# Minibinder mutations against a DUF4913 domain-containing protein

A binder at this site has to cover aromatic side chains while also accommodating the acidic and basic groups right beside them. The target is a DUF4913 domain-containing protein from Actinomycetes, and the binder is a helical minibinder of 78 residues. All structures and binding effects described here are computed, so experiments could tell a different story.

Target sequence: MSFETRFPSVYEFVDRIILPYYGTSQSRTSSVNWSERWWAHKEVLARLEGLWLRYETLRHDEPASYLETFFRVHGDYHMGYLMGERSVLQDCRREDMPTVALRTSPVEEKFEEL

Starting binder sequence: MVARLLRLMKNTTSRDEFLRYLNQLIAIMGKKSKKLKDNFEYFQNELIAEEDDEIFLKKAGGYLYIIRKRTREYYASQ

Predicted complex (target, then binder):
């Protein structure tokens, strides 16, 4: 980062910006997906790290309008996905469920090994 | 004892010292809360796997923020 950030890590950023701003009511907790161990899901961490750095860049480059741009363009996109039905957090409404990596075959193996 | 460990973890730049303090904190907090034990052990394992010292320090700083916050919340709820 070529300038001083307001938050020194994605963890402080998420705690101070994402969690408060995307909070939900008690009546909606069963309709959104979230994990208190969000940092243990690699996709979630990667998306939130990207949001953190986008936040800091917008704050530096567009200080008068950065929150509107951040929430409308970046925050709502990723948080809408993460808390929605098709995310890696889809099974995390009641308790954290680990993410399982997609499987692959070794690409260097021969296709026919009879 | 907990506050002392958290202060020591904040002030060290030694990988071995940080991991030693973290391990002691996990032993203390794990007797009090399985949830905290599981969370802090995740951070411990991620740090043990990190071979780059610069990246280690950045990760440790971020994890320590969460560790301090979760520890404070635990004691506030007692």
């Amino acid at each position: 980062m070529s300038f001083e950030t307001r938050f020194p890590s994605v963890y402080e950023f998420v705690d101070r910006i994402i969690l408060p701003y995307y909070g939900t009511s008690q009546s909606r907790t069963s309709s959104v997906n979230w994990s208190e161990r969000w940092w243990a899901h690699k996709e979630v961490l990667a998306r939130l790290e990207g949001l953190w750095l986008r936040y800091e860049t917008l704050r530096h480059d567009e200080p008068a309008s950065y929150l509107e741009t951040f929430f409308r363009v970046h925050g709502d996109y990723h948080m809408g996905y993460l808390m929605g039905e098709r995310s890696v957090l889809q099974d995390c409404r009641r308790e954290d469920m680990p993410t399982v990596a997609l499987r692959t075959s070794p690409v260097e193996e021969k296709f026919e090994e009879l | 004892m907990v506050a002392r460990l958290l202060r020591l973890m904040k002030n060290t730049t030694s990988r071995d010292e940080f991991l030693r303090y973290l391990n002691q904190l996990i032993a203390i907090m794990g007797k009090k809360s399985k949830k905290l034990k599981d969370n802090f052990e995740y951070f411990q394992n991620e740090l043990i796997a990190e071979e780059d010292d610069e990246i280690f320090l950045k990760k440790a700083g971020g994890y320590l923020y969460i560790i301090r916050k979760r520890t404070r919340e635990y004691y506030a709820s007692q």

In the starting complex, binder helix 3 lies against target E36, R37, W39 and A40, using K35, N39, Y42 and F43. Binder helix 4 meets target Y11, E12 and D15 through Y63, Y65, I66 and K69. Every mutation is in the binder. Each mutant is made from, and compared with, the best design so far, called the baseline.

1. R70Q replaces a helix 4 arginine that only grazes target E36. The modelled interaction gets much stronger, and this mutant becomes the baseline. Q70 makes just a glancing contact with target W39, so the contacts do not explain the gain. One possibility is that a long, positively charged side chain is costly to accommodate at this edge of the interface.

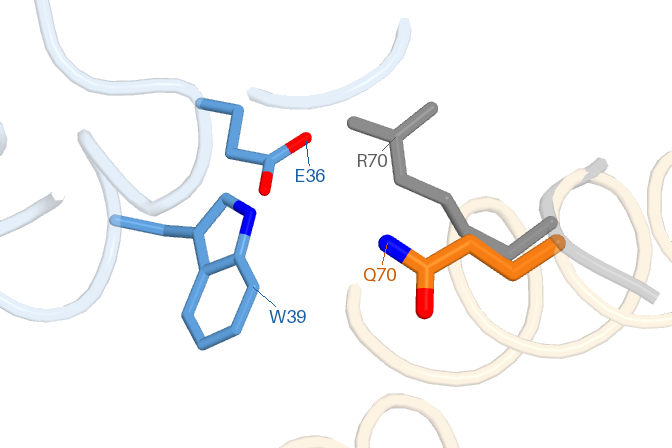
R70Q near target E36 and W39, with the old side chain in gray, the new one in orange and target residues in blue. Dashes in these pictures mark polar contacts in a single prediction; only those that persist from model to model count as bonds in the text.

2. Y65R changes a helix 4 tyrosine that rests against target Y11, E12 and D15 and hydrogen bonds to D15. The mutant is a poorer predicted binder and is set aside. R65 forms a salt bridge with D15 and still touches E12, but it leaves Y11 and comes close to the like charge of target R16. Binder K69 also stops packing against D15. Lost aromatic contact and repulsion probably outweigh the new ion pair.

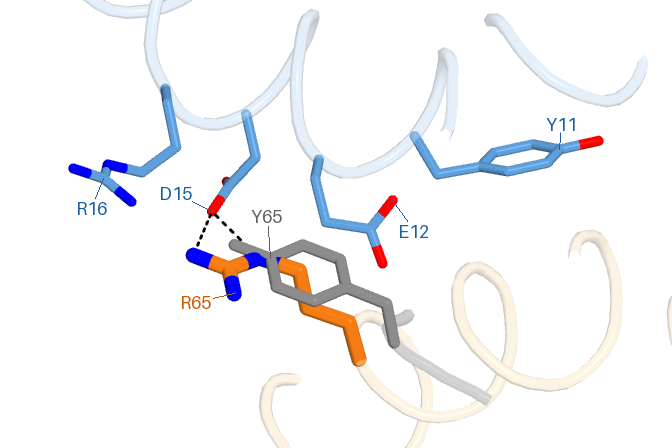
Y65R with target Y11, E12, D15 and R16.

3. N39D puts a charge on a helix 3 residue that hydrogen bonds to target R37 and lies against target W39. It scores about level with the baseline, which stays. D39 keeps the W39 contact and forms a salt bridge with R37, while the bridge between binder K35 and target E36 disappears. The gain and the loss may cancel.

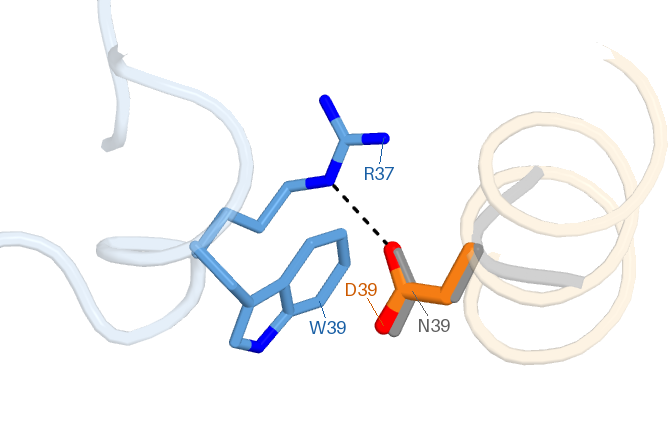
N39D beside target R37 and W39.

4. I66V trims one carbon from a helix 4 side chain in contact with target Y11. The mutation is predicted to be helpful and is carried forward, making R70Q/I66V the baseline. V66 touches Y11 as isoleucine does, so the contacts offer no clear reason. The smaller branched side chain may simply fit more easily against the ring.

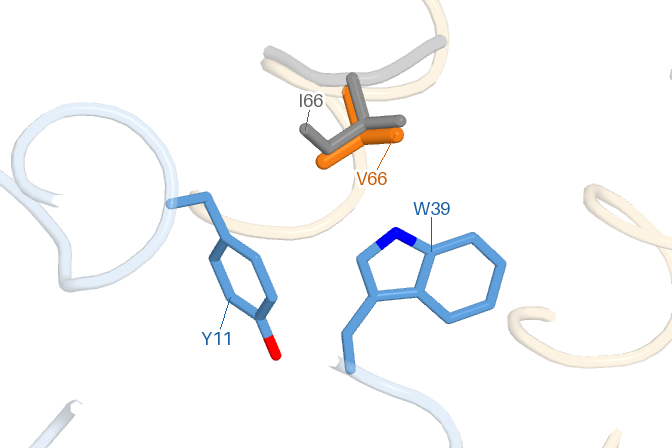
I66V with target Y11 and W39.

5. F43L removes a helix 3 aromatic ring that sits against target W39. The modelled interaction gets weaker, so F43 stays. L43 still reaches W39, and binder V66 now touches it too. Leucine preserves the hydrophobic character, but it probably matches the tryptophan less well than a flat phenyl ring does.

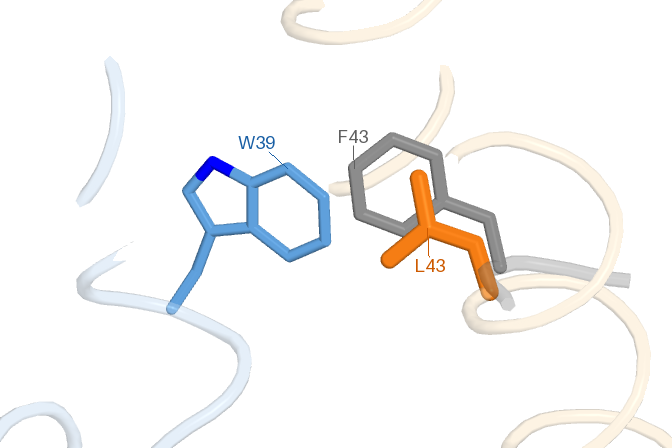
F43L next to target W39.

6. K35R exchanges one basic residue for another on helix 3, where the lysine forms a salt bridge with target E36. The swap is predicted to be harmless but brings no gain, and it is not kept. R35 makes the same bridge, suggesting that either positive group serves here.

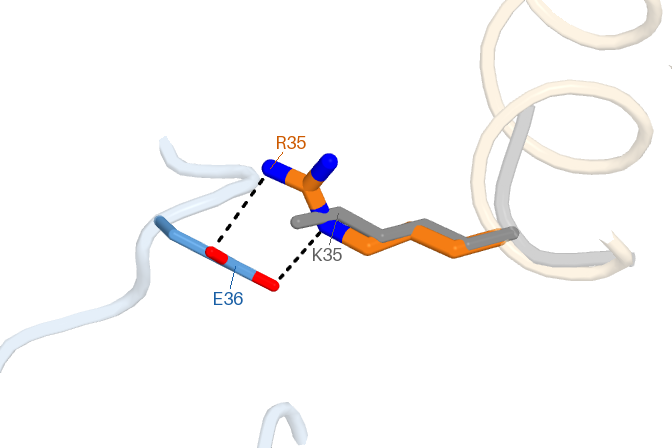
K35R next to target E36.

7. F43W enlarges the binder ring that contacts target W39. This mutant scores below the baseline. W43 stays against W39 and adds a hydrogen bond to target Y11, while binder Y42 gains one to the W39 backbone. The added bonds do not account for the result; the bulkier ring may fit poorly in a space suited to phenylalanine.

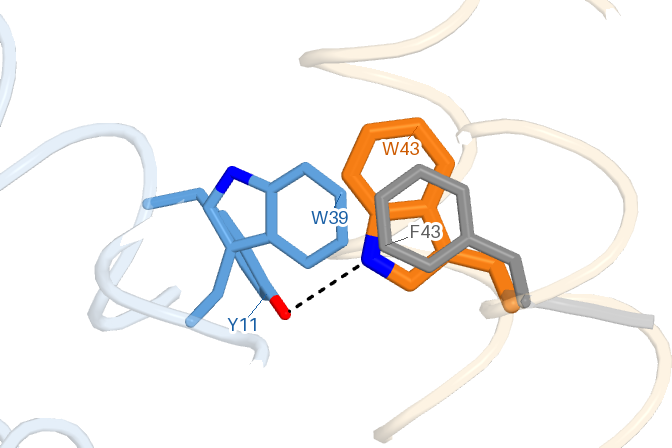
F43W with target Y11 and W39.

8. G62I adds a branched side chain on helix 4, where glycine only brushes target S9 and Y11. The result is a much poorer predicted binder, and glycine is retained. I62 presses against both residues, and the salt bridge from binder K69 to target D15 is lost. The added bulk likely prevents the helix from seating closely.

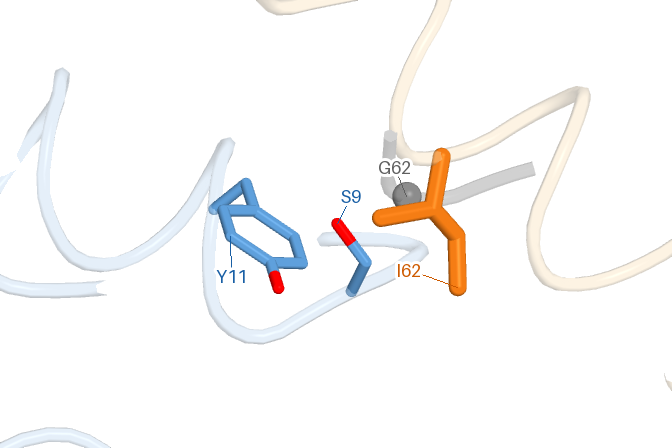
G62I beside target S9 and Y11.

9. N39F places an aromatic ring where the binder's asparagine hydrogen bonds to target R37 and touches target W39. The mutation is predicted to be very harmful. F39 lies against target E36, R37 and W39, but its side chain cannot make the hydrogen bond. Since aspartate is tolerated, this position beside a charged loop seems to need a small, polar partner for R37.

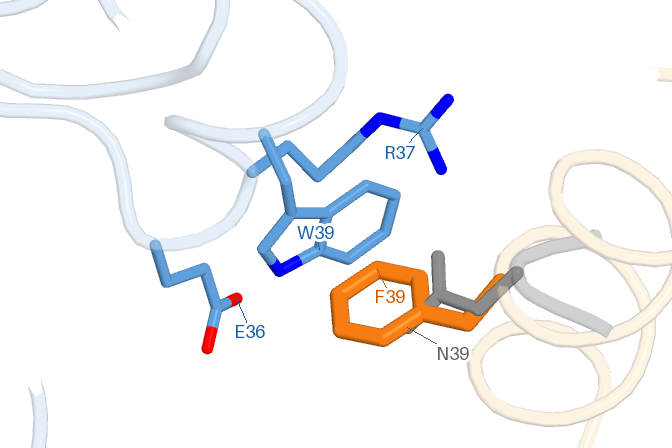
N39F with target E36, R37 and W39.

10. N39D returns, now with V66 present, again replacing the asparagine that contacts target R37 and W39. Predicted binding is essentially unchanged, and the baseline keeps N39. As before, a salt bridge to R37 appears while the one from binder K35 to target E36 drops out. The apparent trade holds with either residue at binder position 66.

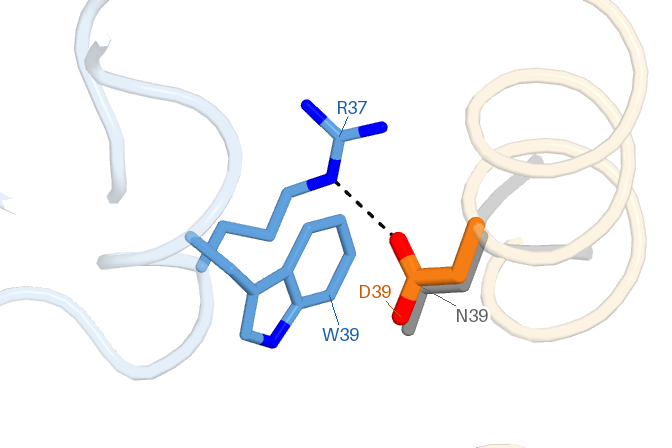
N39D with target R37 and W39.

11. Y65E substitutes an acid for the tyrosine that spans target Y11, E12 and D15. The modelled interaction gets much weaker. E65 finds a hydrogen bond to target S9, but gives up the tyrosine's packing and its bond to D15. It also brings a negative charge close to E12, so repulsion probably compounds the lost contact.

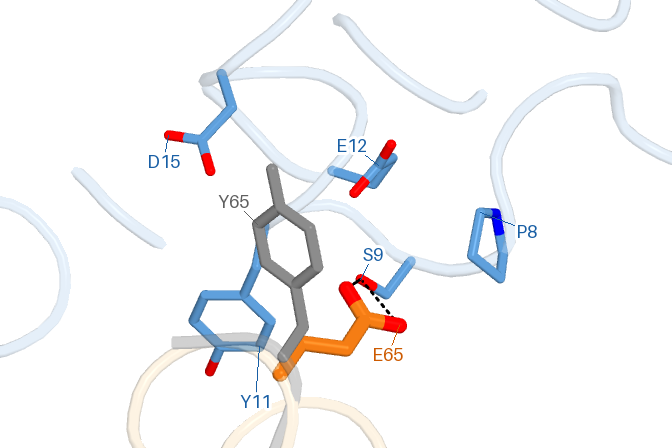
Y65E among target P8, S9, Y11, E12 and D15.

12. Y65H puts a smaller ring in place of the same tyrosine, which covers target Y11, E12 and D15. The mutant scores below the baseline. H65 remains against Y11 and E12 and hydrogen bonds to E12 and D15, although it no longer packs against D15. Histidine appears to reproduce part of the tyrosine's role without its full reach.

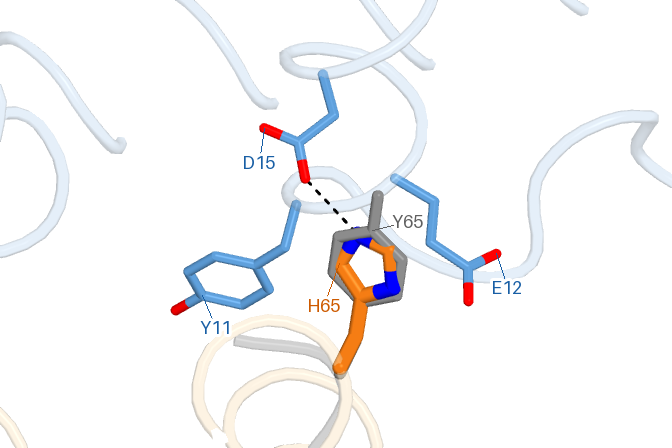
Y65H with target Y11, E12 and D15.

13. F43I swaps the phenylalanine lying on target W39 for a branched aliphatic residue. The change is predicted to be harmful. I43 keeps the W39 contact, and other binder residues gain some: N39 packs against target R37, Y42 hydrogen bonds to the backbone of target A40, and V66 reaches W39. As with leucine, these additions apparently cannot replace the fit of the phenyl ring.

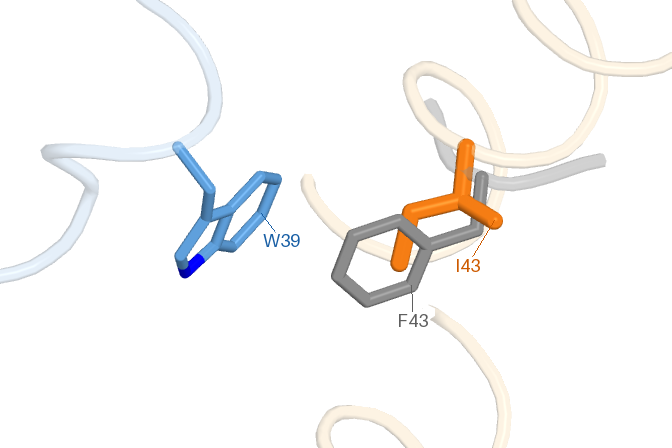
F43I beside target W39.

14. Y65K introduces a flexible, positive side chain where tyrosine contacts target Y11, E12 and D15. This is a far poorer predicted binder. K65 lies along E12 and forms a salt bridge with it, but loses both Y11 and D15. Arginine and histidine keep a polar link to D15 and cost less, which suggests that this link matters more than simply offering an opposite charge.

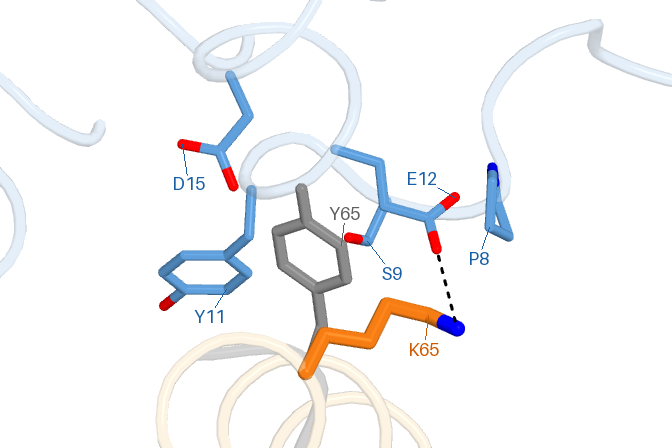
Y65K among target P8, S9, Y11, E12 and D15.

15. Y42R replaces the helix 3 tyrosine that covers target W39 and A40. It scores far below the baseline. The prediction gives no reliable placement for the mutant, so its contacts cannot be described. A plausible reading is that a flexible, charged side chain is a poor cover for this nonpolar patch.

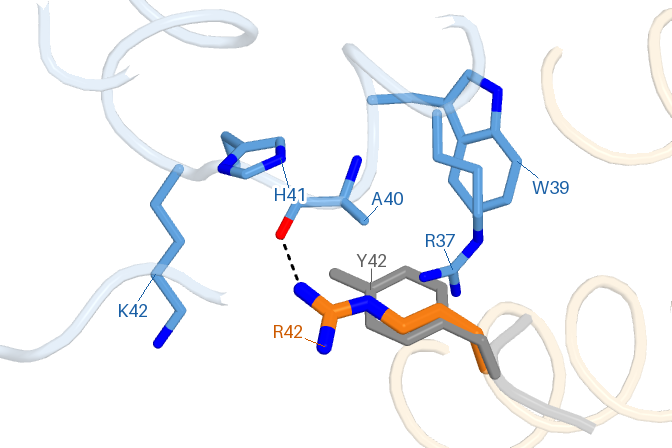
Y42R with target R37, W39, A40, H41 and K42.

16. K69H shortens a helix 4 residue that lies against target D15 and forms a salt bridge with it. The modelled interaction gets weaker, and K69 stays. H69 has no consistent contact with the target. Histidine is shorter and mostly uncharged at neutral pH, so it probably lacks both the reach and the charge to engage D15.

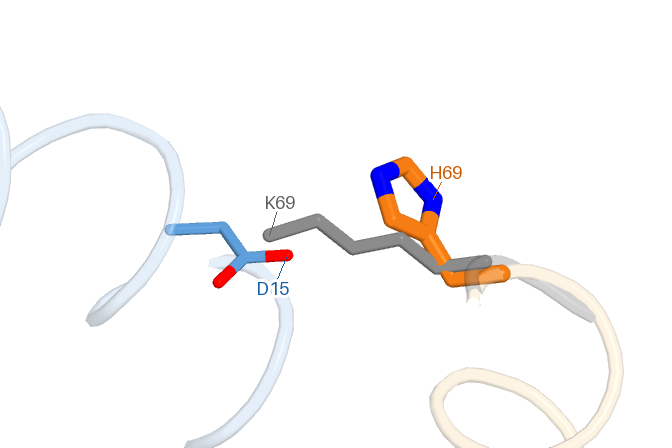
K69H near target D15.

17. N45D adds a negative charge at a helix 3 position that makes no lasting contact with the target. The mutant scores about the same as the baseline and is not carried forward. D45 also stays clear of the target, which likely explains the lack of effect.

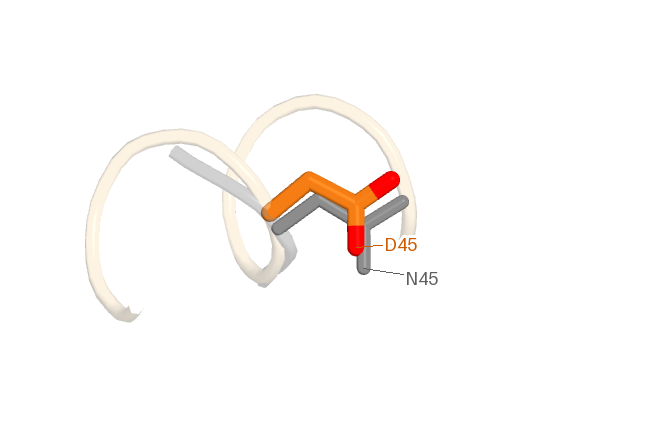
N45D, with no target residue close enough to be drawn.

18. Y42L puts an aliphatic side chain in place of the tyrosine resting on target W39 and A40. The mutation is predicted to be harmful. L42 still touches both, and binder V66 gains contact with W39. Leucine costs less than arginine here, consistent with a patch that accepts nonpolar cover but prefers a broad aromatic ring.

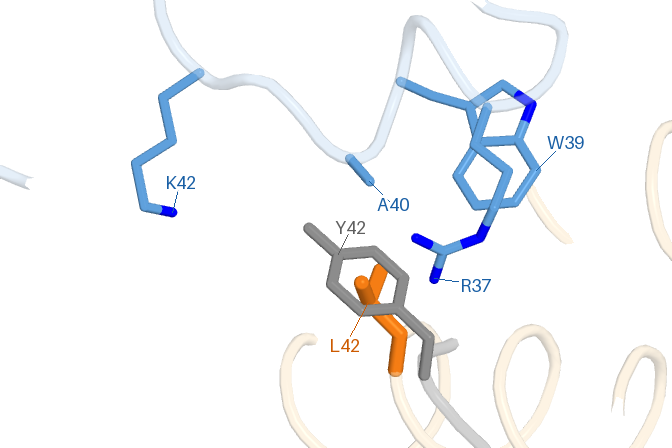
Y42L with target R37, W39, A40 and K42.

19. Q70R restores the starting arginine in place of a glutamine that only skims target W39. The modelled interaction gets much weaker, so Q70 stays. R70 hydrogen bonds to the backbone of target E36, a contact that does not explain the loss. The result agrees with mutant 1 and suggests that arginine's size or charge is a liability with V66 present as well.

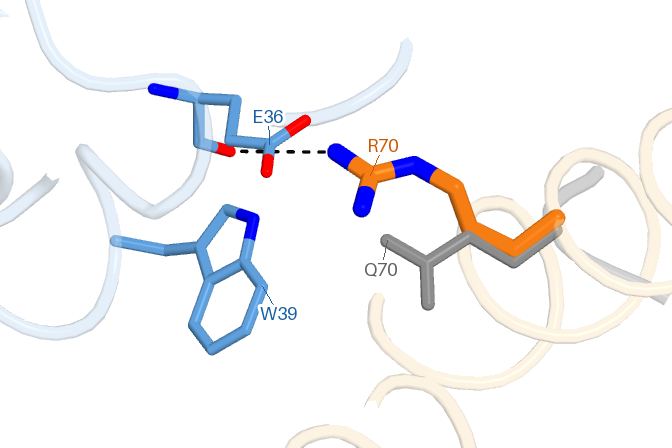
Q70R near target E36 and W39.

The best design in the series is R70Q/I66V, a far better predicted binder than the start. Its modelled interface, which is of moderate confidence, retains the main starting contacts and also shows a salt bridge from binder E46 to target K42.

Final binder sequence: MVARLLRLMKNTTSRDEFLRYLNQLIAIMGKKSKKLKDNFEYFQNELIAEEDDEIFLKKAGGYLYVIRKQTREYYASQ

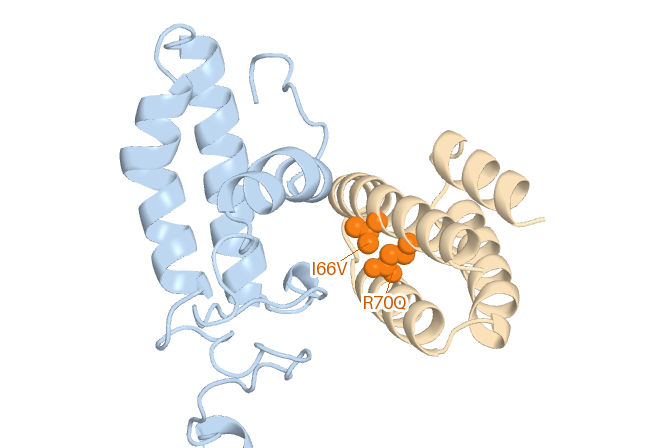
The final complex, with the target in pale blue, the binder in pale orange and the side chains changed by R70Q/I66V as orange spheres.

## What the target wants from a binder

The predictions favor well-fitted aromatic cover for the target's own rings. Binder Y42 and F43 serve target W39, and position 43 prefers phenylalanine to both aliphatic residues and tryptophan. Binder Y65 combines packing on target Y11 with a hydrogen bond to target D15, and none of its tested replacements matches it. Binder Y63 also contacts Y11, although its role, like that of E46, is untested.

Around these rings, the models favor a binder with lysine at 69 for target D15, asparagine or aspartate at 39 for target R37, and either lysine or arginine at 35 opposite target E36. Helix 4 does best with modest bulk: glycine over isoleucine at 62, valine over isoleucine at 66, and glutamine over arginine at 70.

The largest predicted penalties come from arginine at binder position 42 or 70, glutamate or lysine at 65, isoleucine at 62 and phenylalanine at 39. Several poorer mutants gain a hydrogen bond or salt bridge, so a new contact should be weighed against the fit it may disturb.